# Designing a minibinder for EACC1

The target is the effector-associated constant component EACC1 from Nocardia.

Target sequence: MREQMEFTVVEVGADPERLSWDSDLLLAELRELDFDDIGRPTGGPASARTRAGDVTAVASIIAIVSSPAVTQAAIEVVKSWLTRRDHGVVRVKLDDDEIEIPVASTDEKRKLLAAFLARHRAPNHGKT

Starting minibinder sequence: SPEEDYQAYLALVEMARDNLKEWLEAGLKTQGAMNMIKELVTIMYNLMIEMGLGTPEIYELTRRVHRAKDFDEMKEAAEEFIKAVEEEIEKHEQ

Modelled complex:
Amino acid sequence: MREQMEFTVVEVGADPERLSWDSDLLLAELRELDFDDIGRPTGGPASARTRAGDVTAVASIIAIVSSPAVTQAAIEVVKSWLTRRDHGVVRVKLDDDEIEIPVASTDEKRKLLAAFLARHRAPNHGKT
Amino acid sequence: SPEEDYQAYLALVEMARDNLKEWLEAGLKTQGAMNMIKELVTIMYNLMIEMGLGTPEIYELTRRVHRAKDFDEMKEAAEEFIKAVEEEIEKHEQ
């Protein structure tokens, strides 16, 4: 059965350009997963000013998924992506259910970041 | 402690920098490789913010990396970014 996932990147105080490149990188990582379809809704990233005058920048990514394994992998991609950011949250909506994935603790974040860097070396990093 | 946190963030900046240099030297022009360069620059910028060293100059160089239209532009901006990061860390440690 096909389900819709929506990933909403929320950054309070962010400028729209930063949100755009942040969400572009998240989309690029999610595209490596075996979704049936994935992309941006029409209109791309947008900013909205809140009642308090803070700029809340919002970017959405919409995917069609038919595998629970891909759904779980996508959540892990979002968690990893958040450890590489200084702020922000991602809300994940699966059909009508929604969760918010917060930034990891400082110690957890640094551990996960070190693991990410160890895994993402350039080909021939030893200059052989 | 604040000094222990600084040293932990610095070690991560140095790892990310070394990775970034490797990707730039490899010279892969695929979208995946260019996305990794953008990711590494973003990681380093965010770490510099955590260290209190996220200057406007470093932010503008981060923007130039993301706005680059091809690998050659990206490499030039990323090399300037690396230099700016290293200089800011050196100044702080003086």
């Amino acid at each position: 059965m096909r389900e819709q996932m929506e990933f909403t990147v929320v950054e309070v105080g962010a400028d729209p350009e930063r949100l755009s490149w942040d969400s572009d990188l998240l989309l690029a990582e999610l595209r490596e997963l075996d979704f049936d379809d994935i992309g941006r809704p029409t209109g791309g990233p947008a900013s909205a000013r809140t009642r308090a005058g803070d700029v809340t920048a919002v970017a959405s990514i919409i995917a069609i998924v038919s595998s629970p394994a891909v759904t779980q992998a996508a959540i892990e991609v979002v968690k990893s992506w958040l450890t590489r950011r200084d702020h922000g949250v991602v809300r994940v909506k699966l059909d009508d259910d929604e969760i918010e994935i917060p930034v990891a603790s400082t110690d957890e974040k640094r551990k996960l970041l070190a693991a990410f860097l160890a895994r993402h070396r350039a080909p021939n990093h030893g200059k052989t | 402690s604040p000094e222990e946190d600084y040293q932990a963030y610095l070690a991560l900046v140095e790892m990310a920098r070394d990775n970034l240099k490797e990707w730039l030297e490899a010279g892969l022009k695929t979208q995946g490789a260019m996305n990794m360069i953008k990711e590494l620059v973003t990681i380093m910028y965010n770490l510099m913010i955590e260290m209190g060293l996220g200057t406007p100059e470093i932010y503008e160089l981060t923007r130039r990396v993301h706005r680059a239209k091809d690998f050659d532009e990206m490499k030039e901006a990323a090399e300037e970014f690396i230099k700016a990061v290293e200089e800011e860390i050196e100044k702080h440690e003086q």

Every structure and every verdict on binding below is a computational prediction, untested by experiment.

## Binder helix 1 and the target loop around His120

The first candidate, W23M, is far less likely to bind than the starting design, by the model. Binder Trp23 hydrogen-bonds to the backbone of target His120 and lies against target Arg121, Ala122 and Pro123. Methionine offers neither the broad ring nor its NH donor, and the model can no longer place the binder reliably. The starting design remains the incumbent, the best design so far, on which each new candidate is built.

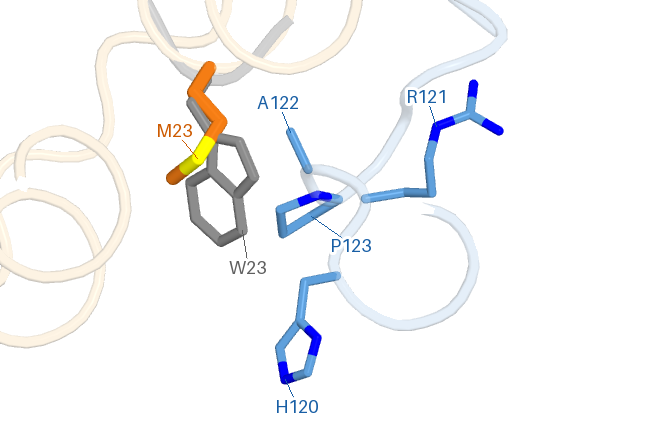
W23M is overlaid on the earlier pose near target His120 to Pro123, with the old side chain gray, the new one orange and target residues blue. These views use one predicted model apiece and draw its polar contacts as dashes; the text follows the consensus of the predictions, so the two can differ.

## Binder helices 2 and 3 near target Glu17 and Arg18

R63E is predicted to strengthen binding and becomes the incumbent. Binder Arg63 forms a salt bridge with target Glu17 and touches target Trp21. Glu63 instead sets a negative charge against Glu17, and binder Arg67 loses its own bridge to that residue. These contacts do not explain the gain, a reminder that a salt bridge need not mark the best choice for a position.

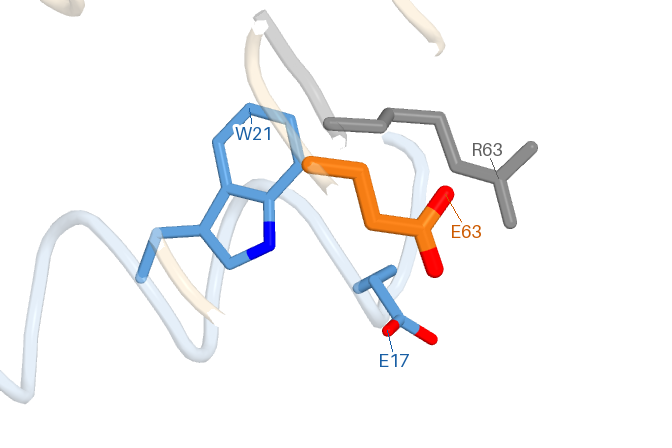
R63E is shown with target Glu17 and Trp21.

N46D also raises the modelled likelihood of binding and is carried forward. On helix 2, binder Asn46 hydrogen-bonds to target Arg18. Aspartate keeps nearly the same shape but adds a charge, making that contact a salt bridge, and it also touches target Asp86 and hydrogen-bonds to its backbone. The charge pairing plausibly outweighs the loss of binder Tyr45's contact with Arg18.

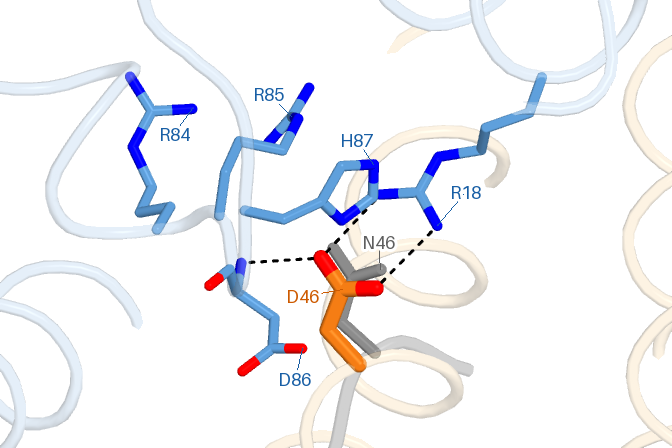
N46D is shown with target Arg18 and the stretch from Arg84 to His87.

## Contacts at the ends of the interface

L28S leaves predicted binding about the same, so the incumbent stands. Leu28, in a binder loop, rests against target Pro123, whereas the small, polar serine makes no consistent contact. This hydrophobic touch seems to contribute little.

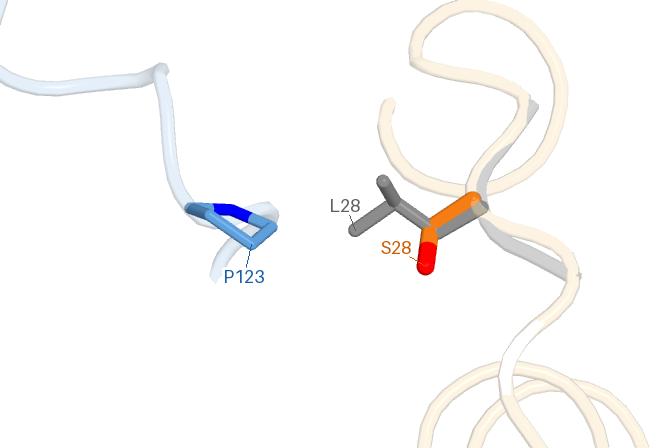
L28S is shown with target Pro123.

With E63M, the model again sees little difference, and Glu63 stays. The binder's glutamate lies near two like charges, target Asp15 and Glu17, which neutral methionine only grazes. Elsewhere, binder Asn35 gains contact with target Leu25 and binder Thr42 with target Arg85, while binder Glu22 leaves target His125. The earlier gain therefore may owe more to removing arginine than to adding an acid.

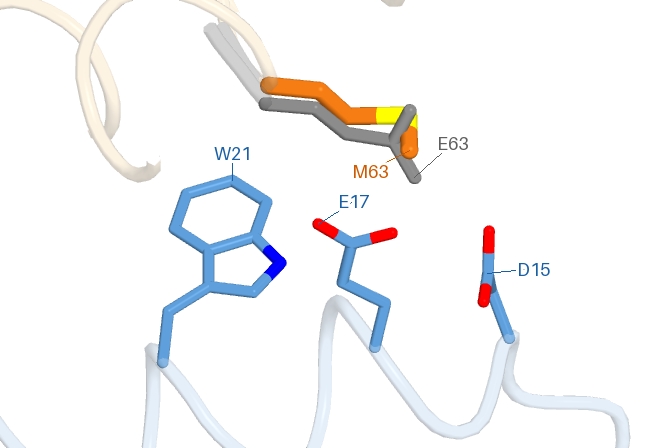
E63M is shown with target Asp15, Glu17 and Trp21.

Y9D is predicted to weaken binding and is dropped. Binder Tyr9, on helix 1, both hydrogen-bonds to target Arg110 and lies against it. Aspartate exchanges these contacts for a salt bridge. An aromatic ring can cover much of an arginine side chain, and that coverage is probably worth more here than the charge pair.

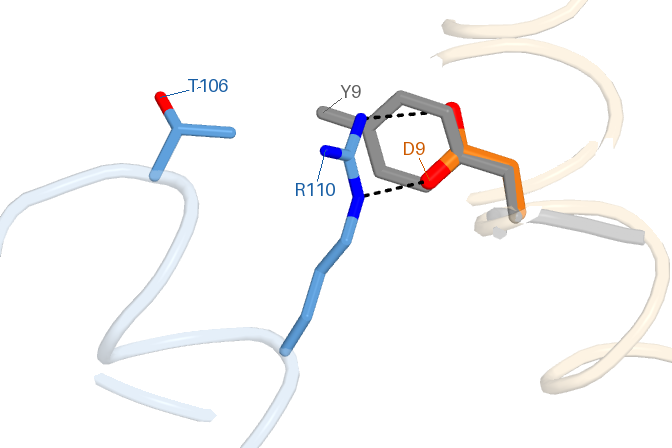
Y9D is shown with target Thr106 and Arg110.

## Around target Trp21, Asp86 and Leu117

T62K makes the design much less likely to bind, by the model, and is set aside. Binder Thr62, on helix 3, sits against target Trp21, but the long, charged lysine finds no lasting partner. Helix 2 contacts change too: binder Asn35 and Lys38 meet Trp21, binder Glu39 meets target Leu25, and binder Asp46 loses its bridge to target Arg18. Lysine apparently fits poorly enough to shift the docking.

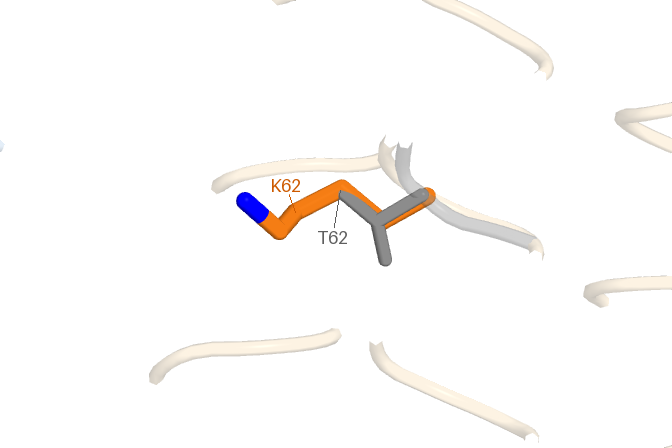
T62K is shown with the old binder overlaid on the new pose and no target residue near enough to draw.

A16G+E50A weakens predicted binding, leaving the incumbent in place. Binder Ala16 contacts target Leu117, and binder Glu50 lies against target Asp86 despite their like charges. Both replacements make only marginal contact with these partners. Glycine also tends to destabilize helices, but the pair cannot tell us which substitution causes the decline.

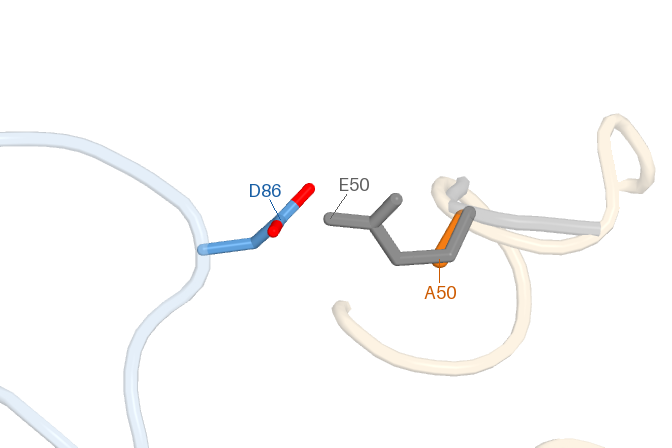
E50A is shown with target Asp86.

Y59L has no clear effect on modelled binding and is not adopted. Binder Tyr59, on helix 3, hydrogen-bonds to target Asp15 and touches target Arg18 and Trp21. Leucine maintains none of these contacts, which suggests that this tyrosine adds less than its position implies.

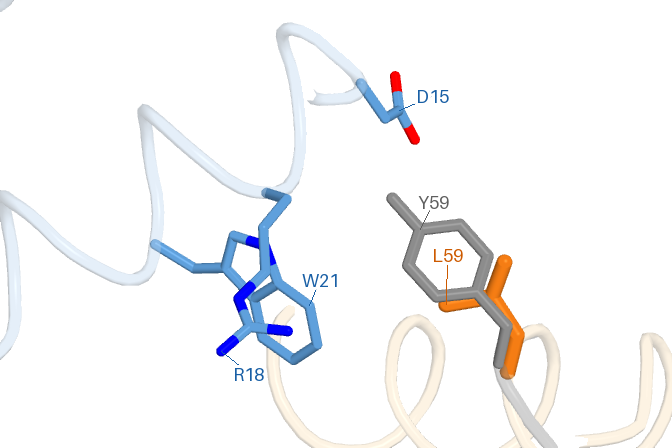
Y59L is shown with target Asp15, Arg18 and Trp21.

For D46P, the model predicts much weaker binding, so Asp46 is retained. Proline still touches target Asp86, but gives up the hydrogen bond to its backbone and the salt bridge to target Arg18. As with T62K, binder Asn35 and Lys38 reach target Trp21. Both the missing charge and proline's tendency to distort a helix could contribute.

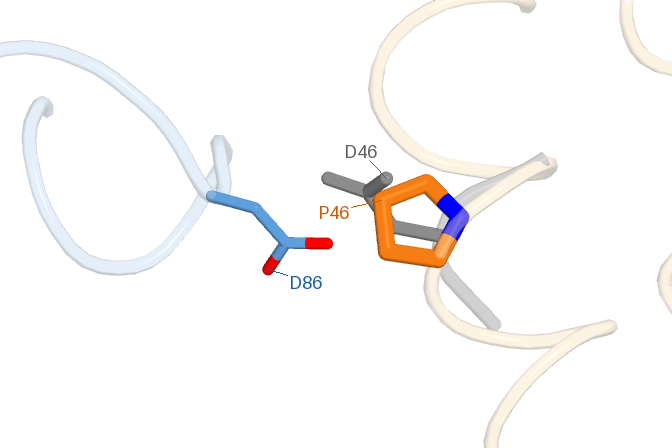
D46P is shown near target Asp86, with the old binder overlaid on the new pose.

Y59K+E63D is more likely to bind, by the model, and takes over as the incumbent. Binder Lys59 replaces the tyrosine's hydrogen bond and ring contacts with a salt bridge to target Asp15. The shorter Asp63 remains against target Glu17, but no longer sits close to Asp15 and gains a hydrogen bond to target Trp21. Both changes make chemical sense, and neither is tested alone, so the credit belongs to the pair.

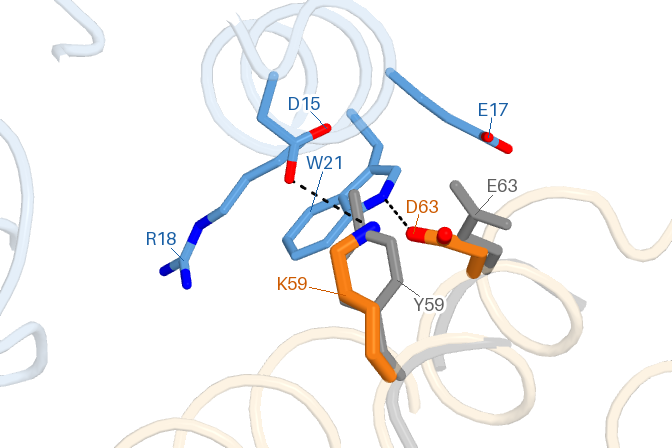
Y59K+E63D is shown with target Asp15, Glu17, Arg18 and Trp21.

## Binder helix 1 along target Arg110 to His125

A16I sharply lowers the predicted chance of binding and is discarded. Binder Ala16 presents just a methyl group to target Leu117, and with isoleucine there the model finds no dependable complex. The branched side chain probably crowds a tight junction, even though it is hydrophobic like its partner.

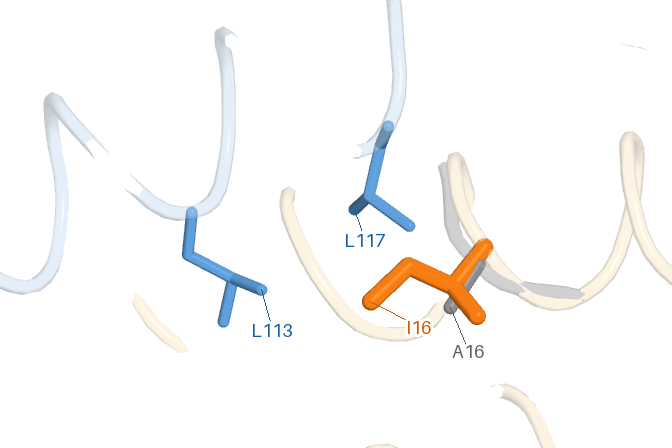
A16I is overlaid on the earlier pose near target Leu113 and Leu117.

W23F is likewise far less likely to bind, by the model, and Trp23 stays. Phenylalanine is aromatic, but it has less surface to offer target Arg121 to Pro123 and cannot donate a hydrogen bond to the His120 backbone. As with methionine, no reliable arrangement emerges. The site seems to need tryptophan's size, its NH, or both.

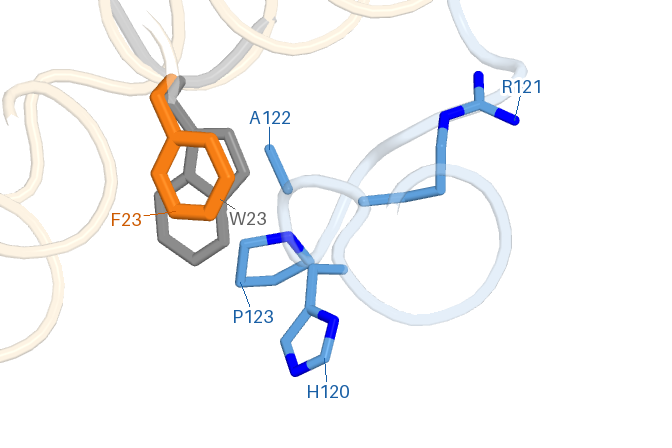
W23F is overlaid on the earlier pose near target His120, Arg121, Ala122 and Pro123.

Predicted binding is essentially unchanged by A8D, which is not carried forward. Binder Ala8 touches target Arg110, and aspartate keeps that contact while adding a salt bridge. Binder Asp5 already pairs with this arginine, so another acid may have little to add.

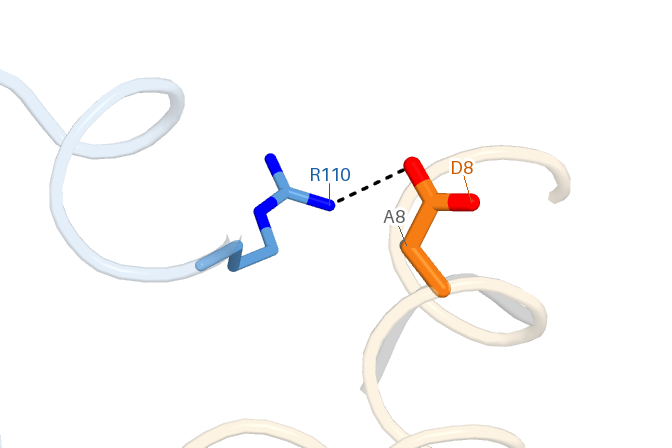
A8D is shown with target Arg110.

E22Y is predicted to weaken binding greatly, and the incumbent holds. Binder Glu22 forms a salt bridge with target Arg121 and touches target His125. With tyrosine, the model cannot settle on a trustworthy complex. Lost charge and added bulk are both possible causes.

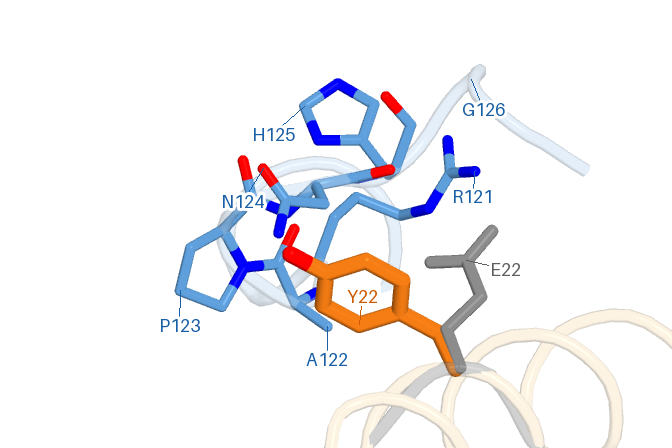
E22Y is overlaid on the earlier pose near target Arg121 to Gly126.

## Across the three binder helices

E22Q+H66L brings a large drop in modelled binding and is rejected. Binder Gln22 keeps a hydrogen bond to target Arg121, but without the salt bridge or the His125 contact. On helix 3, binder His66 touches target Trp21 and Leu25, whereas leucine reaches only Trp21. Binder Thr62 and Asp63 also lose their contacts with Trp21, and Asp63 leaves target Glu17. A role for the charge at position 22 would fit E22Y, but the loosening of helix 3 could matter as much.

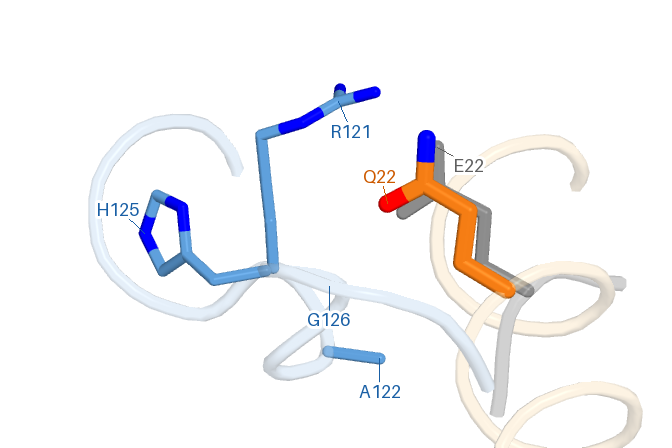
E22Q is shown with target Arg121, Ala122, His125 and Gly126.

By the model, I43E+K59H is far less likely to bind, so neither substitution is kept. Binder Ile43, on helix 2, nestles among target Arg84, Leu113 and Phe116, while binder Lys59 bridges to target Asp15. The candidate yields no credible docking. Glutamate brings charge into a largely hydrophobic patch, and histidine is usually neutral. Since position 59 tolerates leucine earlier, I43E is the stronger suspect, though it is not isolated.

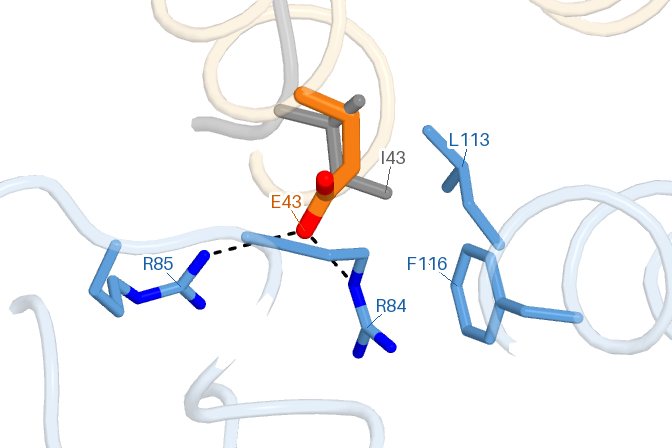
I43E is shown with target Arg84, Arg85, Leu113 and Phe116.

N19V+D63F comes out about level in predicted binding and does not displace the incumbent. On helix 1, binder Val19 trades asparagine's hydrogen bond to the target Leu117 backbone for contact with Leu117 and Arg121. Binder Phe63 gives up the hydrogen bond to target Trp21 and spreads across Asp15, Glu17, Arg18 and Trp21. Binder Glu22 gains a hydrogen bond to the target Ala122 backbone, while binder Lys59 loses its salt bridge and binder His66 leaves target Leu25. Gains and losses may simply cancel.

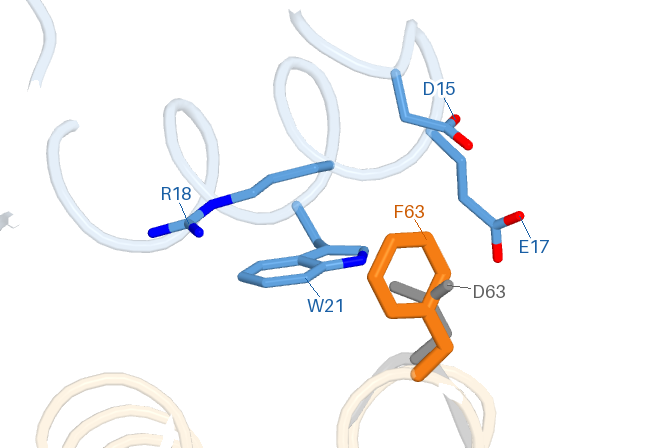
D63F is shown with target Asp15, Glu17, Arg18 and Trp21.

## The complex as a whole

The best design carries N46D+Y59K+R63D relative to the start. It is far more likely to bind than the starting design, by the model, and its interface is predicted with confidence.

Final sequence: SPEEDYQAYLALVEMARDNLKEWLEAGLKTQGAMNMIKELVTIMYDLMIEMGLGTPEIKELTDRVHRAKDFDEMKEAAEEFIKAVEEEIEKHEQ

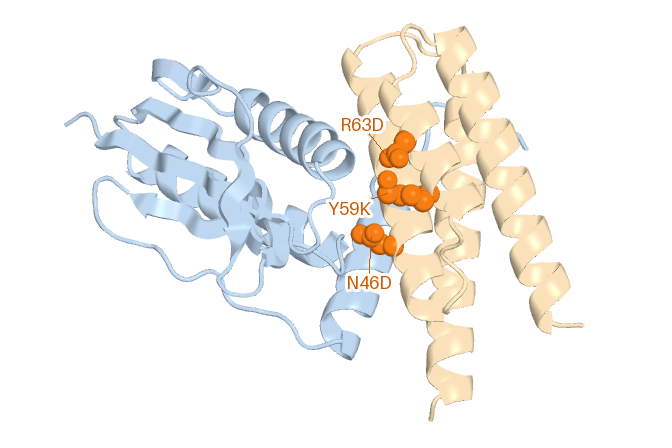
The final complex is shown with the target pale blue, the binder pale orange and side chains that differ from the start as orange spheres.

On binder helix 1, the predictions favor tryptophan at 23 against the target's His120 to Pro123 loop, glutamate at 22 facing target Arg121, a small alanine at 16 beside target Leu117, and tyrosine at 9 along target Arg110. They disfavor methionine or phenylalanine at 23, tyrosine at 22, branched bulk at 16 and aspartate at 9.

On helix 2, they favor aspartate at 46 to pair with target Arg18, and argue against proline there. Position 43 appears to need a hydrophobic side chain against target Leu113 and Phe116, although that evidence comes from a double substitution.

On helix 3, they favor a compact threonine over lysine at 62, next to target Trp21, and the combination of Lys59 and Asp63 facing target Asp15 and Trp21. His66 is prudent to keep, while arginine at 63 is best avoided despite its salt bridge. Positions 8, 28, 59 and 63 each accept some change with little predicted effect. Overall, the predictions favor preserving close-fitting side chains and adding charge selectively, since a new salt bridge accompanies a gain at position 46, no change at 8 and a loss at 9.